Q: The target is an HK97 gp10 family phage protein from Serratia, possibly a single domain of it.

Its sequence is: MIAINVSGMAEFTRRLEAIRREVASHILPEAGHAALAPLLSTMRQCAERGASNSEPSLSAGIAIRPAVTGWNAVTLRVGPSKQHYHRALAQEYGTATQAAAPFIRPALDHHKHQVLRILAAKVRYGIENR

The starting design, a 91-residue minibinder, is: MDKEEIKELLKLYKKGIEGNLEIPMFITFSKNKKIPSKYVILVDDPFGSLSVMLVDLEKGKIKIKEYDEEEMEKLDENEEELVEKLKEFFN

Predicted complex (target, then binder):
């Protein structure tokens, strides 16, 4: 294979890589955090209403967390910590001895479209102002 | 988006919902050679529904499609059908 070194082509490729990197490492994560913030707040409020106030509380472990990210993708998750999985499950669905006090589904139902609208606005703003 | 990009997205989605009660939000853009102008967002309901949004900055358009729990149960058994539906939605 013969490699053709064209100065303008190499610079153009480098610019595309820089834009992609900025989108994946800054614009999308910031937009995602902003979009999930109201959902996070409601989820915590609902969890507090239905939980014991023992320490640490389920509500204190609810957070926005990054997940596996590719060079063309960003993943965020919002919800209870993994160490609280069984407590969260019991509160959301209930058990034989515990009445359900959902905190995940009501927060999502209330905010789903808001999350999407905020994300779209923030992504547009971030891309258009670079 | 072509079928291979959609299949990759669904693998990330499936991996992201395993074994937790968190709501995942997957934000991706096309791997093609164009400057990123289309973004695909998947927001999952851990109770079985799926929301998909396309943000097209060049056309200034936002499209949203929701698949309810019943529809997703059917599509889980027919992944190729889900891929086709998403391809139609994104194109």
């Amino acid at each position: 294979m013969i490699a053709i070194n064209v100065s303008g082509m190499a610079e153009f490729t480098r610019r595309l890589e820089a834009i992609r990197r900025e989108v994946a490492s800054h614009i999308l994560p910031e937009a995602g955090h902003a979009a999930l913030a109201p959902l996070l707040s409601t989820m915590r409020q609902c969890a507090e209403r239905g939980a014991s106030n023992s320490e640490p509380s389920l509500s204190a472990g609810i957070a926005i967390r990054p997940a596996v990210t590719g060079w063309n993708a960003v993943t965020l998750r919002v919800g209870p910590s993994k160490q609280h999985y069984h407590r969260a499950l019991a509160q959301e669905y209930g058990t034989a001895t515990q009445a359900a006090a959902p905190f995940i589904r009501p927060a999502l139902d209330h905010h789903k479209h808001q999350v999407l609208r905020i994300l779209a606005a923030k992504v547009r703003y971030g891309i258009e102002n670079r | 988006m072509d079928k291979e990009e959609i299949k990759e997205l669904l693998k990330l989605y499936k991996k992201g919902i395993e074994g937790n009660l968190e709501i995942p939000m997957f934000i991706t853009f096309s791997k093609n050679k164009k400057i990123p102008s289309k973004y695909v967002i998947l927001v999952d309901d851990p109770f079985g529904s799926l929301s998909v949004m396309l943000v097209d900055l060049e056309k200034g358009k936002i499209k949203i499609k929701e698949y309810d729990e019943e529809e997703m149960e059917k599509l889980d058994e027919n992944e190729e059908e889900l891929v086709e539906k998403l391809k139609e939605f994104f194109n």

Where is the binding site?

A: All structures and binding effects here are computed, with none measured. The binder's first strand pairs with the target strand running from Ala73 to Pro80. Its side chains also cover neighbouring target helices, which carry Leu28, Tyr85, Ile104, Leu108, Leu116 and Leu119.

Q: What's the likely effect of the binder substitutions Glu22Arg/Tyr39Met?

A: Likely a loss in binding. Binder Glu22 forms salt bridges with target Arg65 and Arg77, whereas arginine puts a like charge beside Arg77. Binder Tyr39 lies against target Val23, Leu28, Val123 and Ile127, and methionine keeps only Leu28. Repulsion and thinner packing may both contribute.

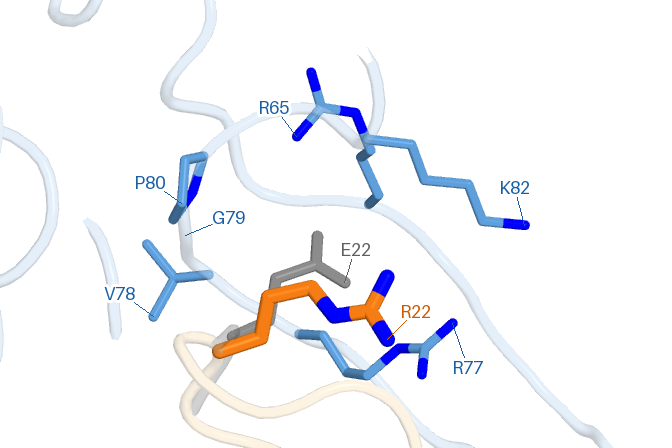
Glu22Arg, with the old side chain gray, the new one orange, and target residues including Arg65 and Arg77 blue. Throughout, dashed lines are the polar contacts of just the one model drawn; the description keeps to bonds found in a majority of the models.

Q: What's Gly16Asp/Ile41Lys likely to do to binding?

A: Likely diminish it. Asp16, in a binder loop, gains a salt bridge to target Arg77, but lysine in the second strand loses Ile41's contact with target Leu119. Putting a charge in that nonpolar spot probably costs more than the bridge returns.

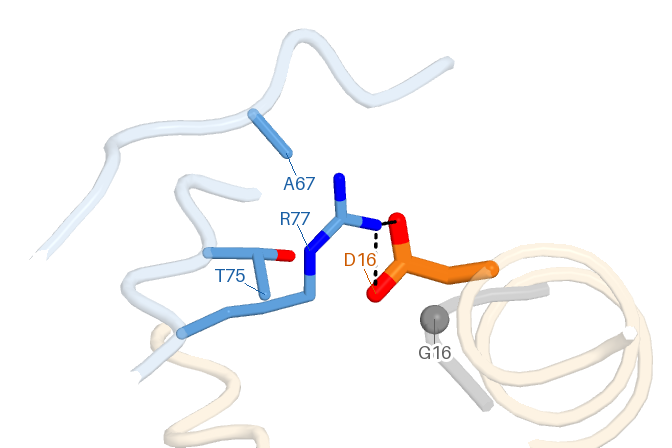
Gly16Asp with target Ala67, Thr75 and Arg77.

Q: In short, what is the expected effect of Gly19Leu/Pro24Lys?

A: It is expected to enhance binding, and this variant becomes the current lead. Binder Gly19 has no stable contact, while leucine reaches from that loop to target Pro80, Tyr85, Leu89 and Ile104. Binder Lys24 rests against target Thr75 and replaces a proline, generally a poor strand residue. The pose shifts: binder Asn20 engages the target strand, and binder Leu21 leaves the Tyr85 patch. Either substitution could drive the gain.

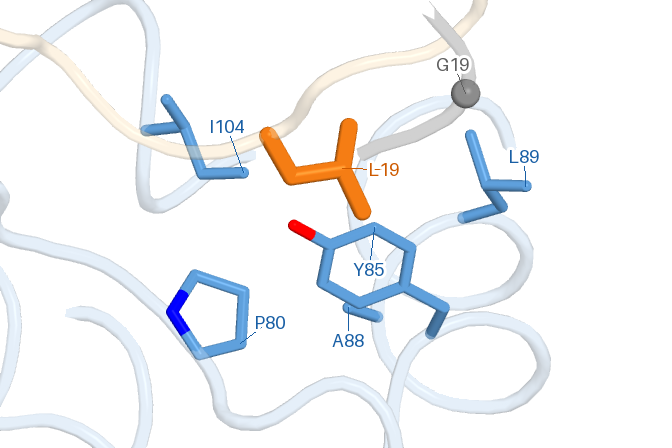
Gly19Leu with target Pro80, Tyr85, Leu89 and Ile104, the old binder overlaid on the new pose.

Q: Where does Pro46Lys/Ile64Arg stand relative to the current lead?

A: Far behind it, by prediction. Binder Pro46 in a loop and Ile64 in the fourth strand contact target Leu108 and Leu116, respectively. Lysine finds no lasting partner, arginine only grazes the helix, and binder Glu66 loses its hydrogen bond to target His113. Charged side chains seem poor covers for these leucines.

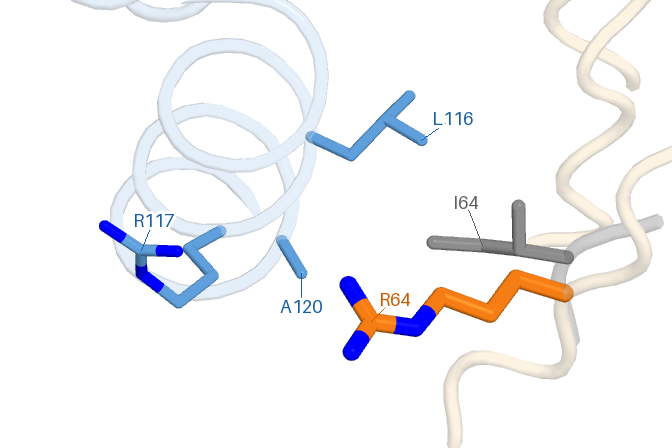
Ile64Arg with target Leu116, Arg117 and Ala120.

Q: Does Leu19Ile/Glu22Tyr weaken the interaction?

A: Yes, it is predicted to. Binder residue 19 leaves target Pro80, Tyr85 and Leu89 for Leu39, Val78 and Leu108, while tyrosine gives up the salt bridge to target Arg77. Isoleucine's different branching, the lost charge pair, or both may be responsible.

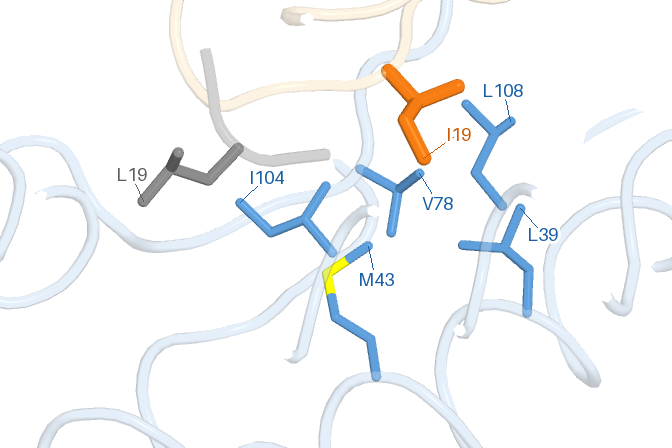
Leu19Ile with target Leu39, Val78, Ile104 and Leu108, the old binder overlaid on the new pose.

Q: What's the likely effect of Leu21Phe/Glu69Gln?

A: Likely a loss in binding. In the binder's first strand, phenylalanine keeps leucine's contacts with target Val78 and Leu108 and adds Leu39, Leu36 and Val115. In the second helix, glutamine loses Glu69's salt bridge to target Arg105. The extra packing may not repay that loss, or the ring may crowd the site.

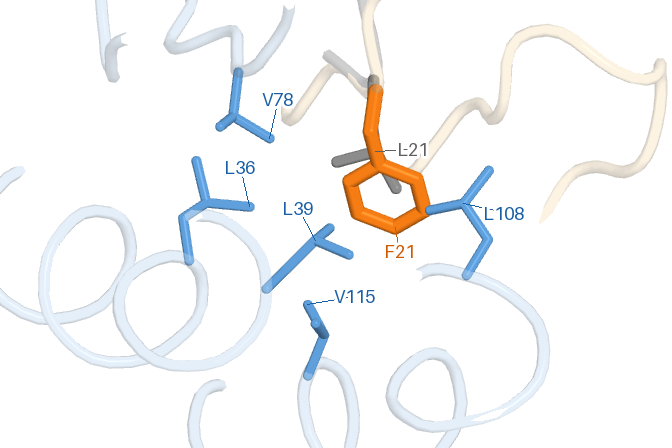
Leu21Phe with target Leu36, Leu39, Val78, Leu108 and Val115.

Q: What's Met25Trp/Ile35Phe likely to do to binding?

A: Likely diminish it sharply. Binder Met25 touches target Leu28 and pairs its backbone with Val74; tryptophan instead meets Gly32 and pairs with Leu76. Binder loop residue 35 loses a faint contact with target Leu16. The pose moves, and binder Leu19 loses target Pro80, Leu89 and Ile104. The bulky indole may push the strand out of register.

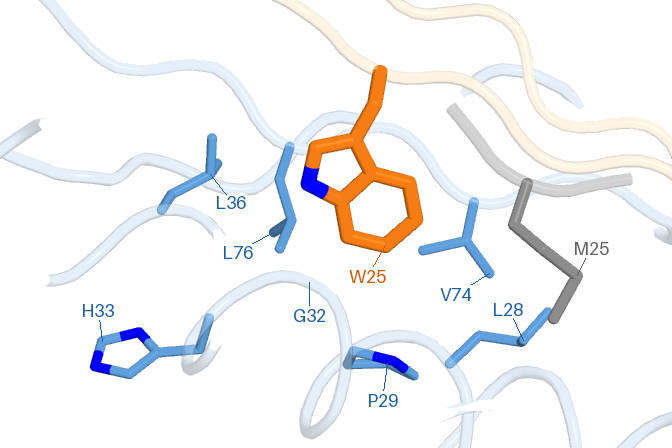
Met25Trp with target Leu28, Gly32, Val74 and Leu76, the old binder overlaid on the new pose.

Q: What is the expected effect of Leu19Val/Phe47Gln?

A: It is expected to diminish binding greatly, though the complex is too uncertain to assign new contacts. In the current lead, both binder loop residues meet target Ile104, with Leu19 also covering Tyr85 and Leu89, and Phe47 covering Arg105 and Leu108. Shortening one and making the other polar plausibly uncovers this largely hydrophobic area.

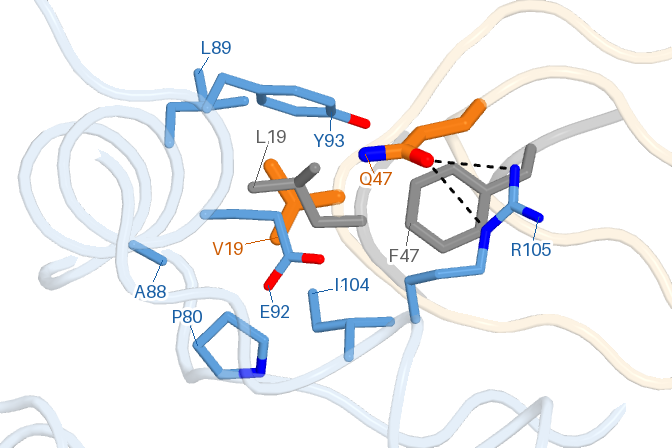
Leu19Val/Phe47Gln with target Pro80, Leu89, Tyr93, Ile104 and Arg105.

Q: Where does Glu18Gln/Ile35Phe stand against the current lead?

A: About level in predicted binding, so it is not carried forward. Binder loop residue 18 loses its hydrogen bond to target Tyr85, while binder Phe35 gains target Ile19. The pose shifts, with binder Leu21 reaching target Pro80 and Tyr85 as binder Leu19 loses contacts there. These exchanges may cancel out.

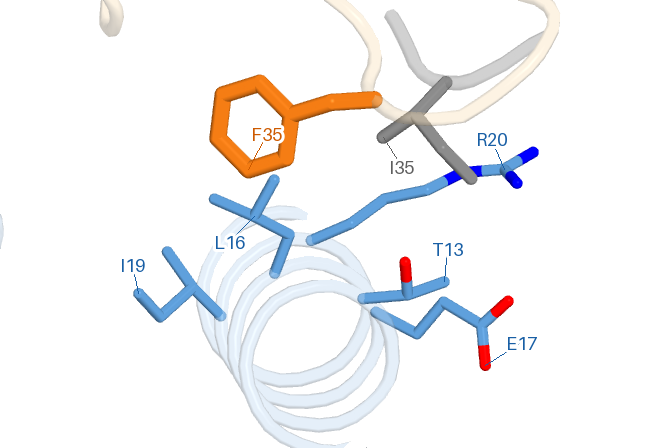
Ile35Phe with target Leu16, Ile19 and Arg20.

Q: Does Tyr39Gln/Met53His weaken the interaction?

A: Yes, the modelled interaction is weaker. Binder residue 39, in the second strand, trades target Val23 for Val123. Residue 53, in the third, trades target Leu119 and Ala120 for Leu116. Both replacements are more polar, which probably suits this greasy surface less well.

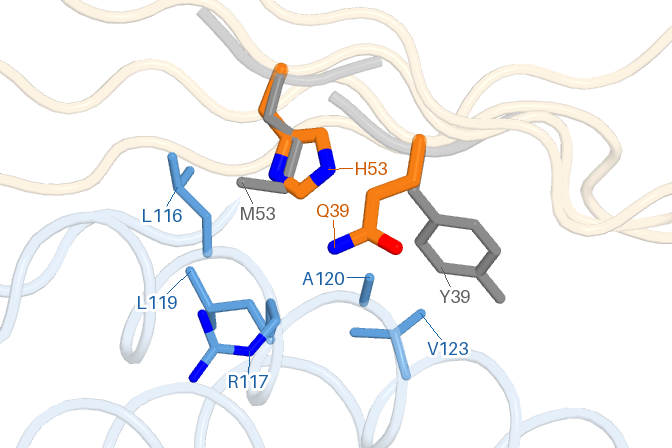
Tyr39Gln/Met53His with target Leu116, Leu119, Ala120 and Val123, the old binder overlaid on the new pose.

Q: What's the likely effect of Ile17Lys/Phe29Asn?

A: Likely a gain in binding, making this variant the current lead. Binder Ile17 only brushes target Tyr85, whereas Lys17 makes a backbone hydrogen bond to target Arg77. Binder Leu12 also picks up target Ala73. Binder loop residue 29 has no persistent contact before or after, so contacts don't explain its part, although a polar residue may suit an exposed loop. Neither substitution can be credited alone.

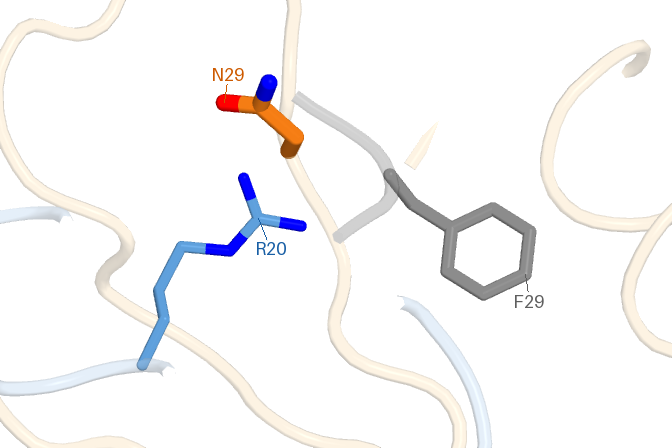
Phe29Asn with target Arg20.

Q: What's Leu21Tyr/Glu69Ala likely to do to binding?

A: Likely diminish it severely. Binder Leu21 pairs its backbone with target Val78 and contacts Leu108; tyrosine abandons both for Pro80, Lys82 and Tyr85. Its ring and hydroxyl may fit leucine's niche poorly. Alanine also removes the salt bridge to target Arg105.

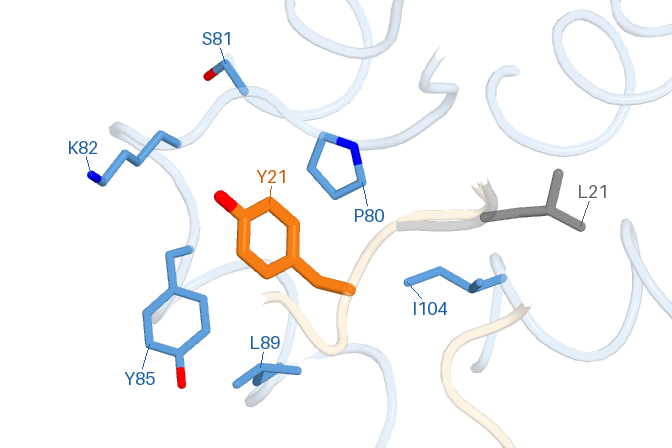
Leu21Tyr with target Pro80, Lys82 and Tyr85, the old binder overlaid on the new pose.

Q: What is the expected effect of Leu12Ile/Asp45Leu?

A: It is expected to diminish binding. In the binder's first helix, isoleucine keeps little of Leu12's contact with target Ala73. In the second strand, Leu45 still touches target Leu108 but cannot replace aspartate's salt bridge to Lys112. Binder Ser49 also loses its hydrogen bond to that lysine, which may leave the charge poorly satisfied.

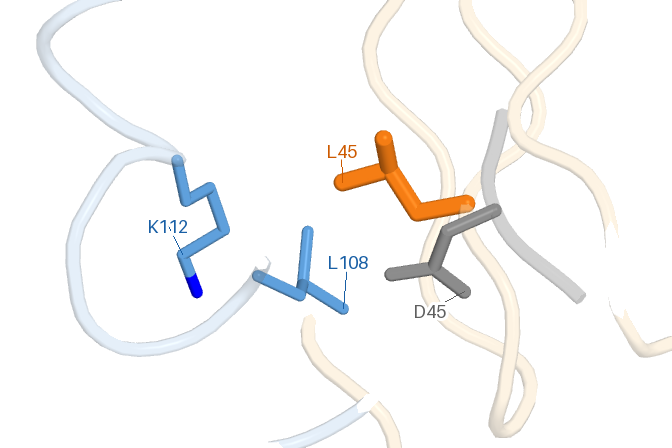
Asp45Leu with target Leu108 and Lys112.

Q: Where does Glu18Lys/Asp45Val stand relative to the current lead?

A: It is predicted to fall far behind. Binder Glu18 pairs with target Arg77 and leans on Tyr85, and lysine does neither. Binder Val45 retains target Leu108 but loses the bridge to Lys112. Removing two acids that face basic target residues probably explains the drop.

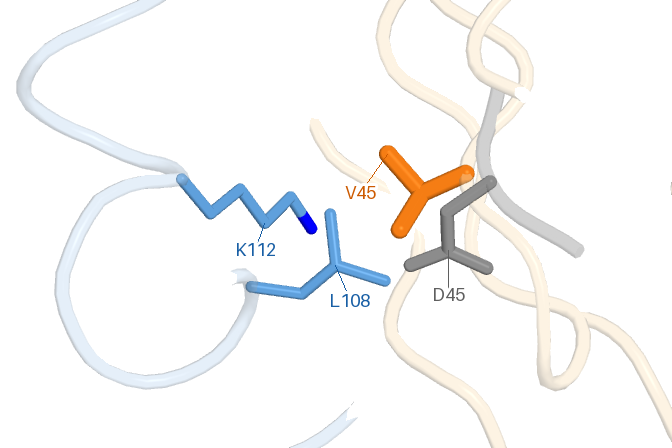
Asp45Val with target Leu108 and Lys112.

Q: Does Phe26Ser/Ser49Glu weaken the interaction?

A: Yes, according to the prediction. Binder Phe26, in the first strand, only skims target Asn72, and serine has no stable contact. In the third strand, Glu49 turns a hydrogen bond with target Lys112 into a salt bridge. These changes don't explain the loss, though binder Leu12 also slips off target Ala73.

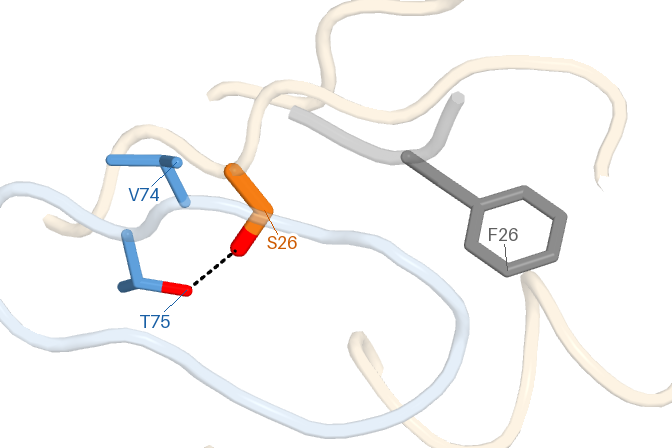
Phe26Ser with target Val74 and Thr75, the old binder overlaid on the new pose.

Q: What's the likely effect of Tyr39Trp/Ile62Gln?

A: Likely a loss in binding. Binder Trp39 keeps target Val23 and adds Leu28. In the fourth strand, Gln62 hydrogen bonds to the backbone of target Ala120 but loses isoleucine's packing against Arg124. Binder Leu12 and Asp45 lose packing too, so the new contacts may come at the expense of overall fit.

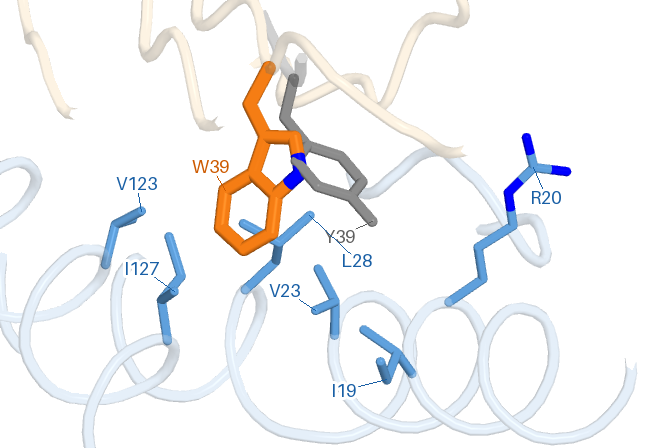
Tyr39Trp with target Val23, Leu28, Val123 and Ile127.

Q: What's Ser51Leu/Ile62Trp likely to do to binding?

A: Likely diminish it greatly. Binder Ser51, in the third strand, sits against target Leu116, and leucine extends to Lys112 and His113. Binder Trp62 keeps target Ala120 but loses Arg124. The pose shifts, separating binder Met53 from target Leu119 and breaking binder Glu66's hydrogen bond to target His113. The added bulk may keep the sheet from seating on this helix.

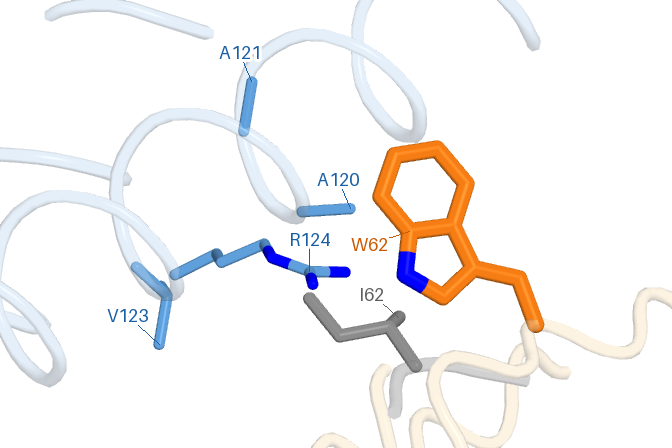
Ile62Trp with target Ala120, Val123 and Arg124.

Q: What is the expected effect of Asn20Pro/Glu22Asp?

A: It is expected to have no real effect, and the current lead stays. Binder Pro20 trades asparagine's hydrogen bonds to the backbone of target Gly79 and Pro80 for contact with Tyr85. Binder Asp22 loses target Thr75 but keeps the Arg77 salt bridge, suggesting that charge matters more than length there.

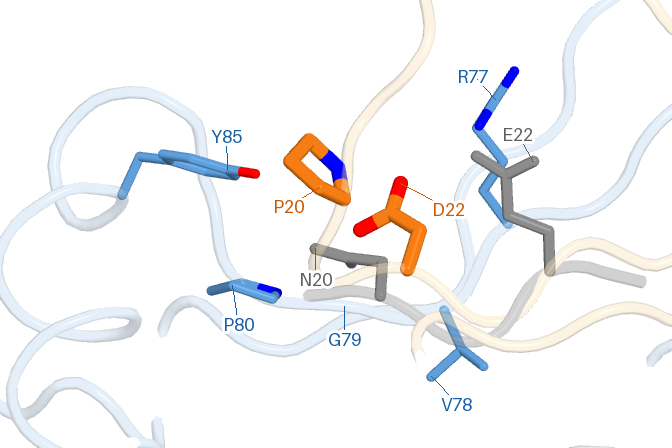
Asn20Pro/Glu22Asp with target Arg77, Gly79, Pro80 and Tyr85, the old binder overlaid on the new pose.

Q: Which design is best overall?

A: The one carrying Ile17Lys/Gly19Leu/Pro24Lys/Phe29Asn. It is predicted to bind far better than the start, and its interface is modelled with confidence.

Its sequence is: MDKEEIKELLKLYKKGKELNLEIKMFITNSKNKKIPSKYVILVDDPFGSLSVMLVDLEKGKIKIKEYDEEEMEKLDENEEELVEKLKEFFN

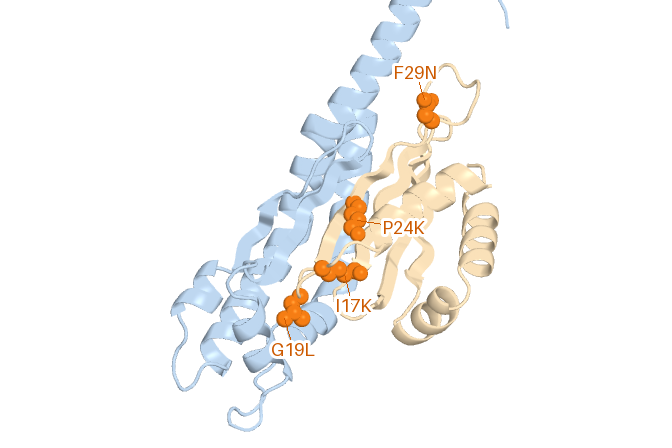
The whole final complex, with the target pale blue, the binder pale orange, and side chains that differ from the start as orange spheres.

Q: What does this target want from a binder?

A: Substitutions come in pairs here, so single-position preferences are inferences. The predictions favor an edge strand in which binder Leu21, Ile23, Met25 and Ile27 make backbone hydrogen bonds to target Val78, Leu76, Val74 and Asn72. Around it they favor well-fitted hydrophobic side chains: binder Leu19 on the target's Tyr85 patch, Phe47 on Ile104 and Leu108, Tyr39 on Val23, and Met53, Ile62 and Ile64 along the helix from Leu116 to Arg124.

They also favor acids opposite the target's basic residues, with binder positions 18 and 22 facing Arg77, 45 facing Lys112, and 69 facing Arg105. Binder loop positions 17 and 29 accept polar residues. The predictions disfavor reversing those acidic charges, putting polar groups on the hydrophobic face, and adding bulk at binder positions 21, 25, 51 and 62, even where it brings new contacts.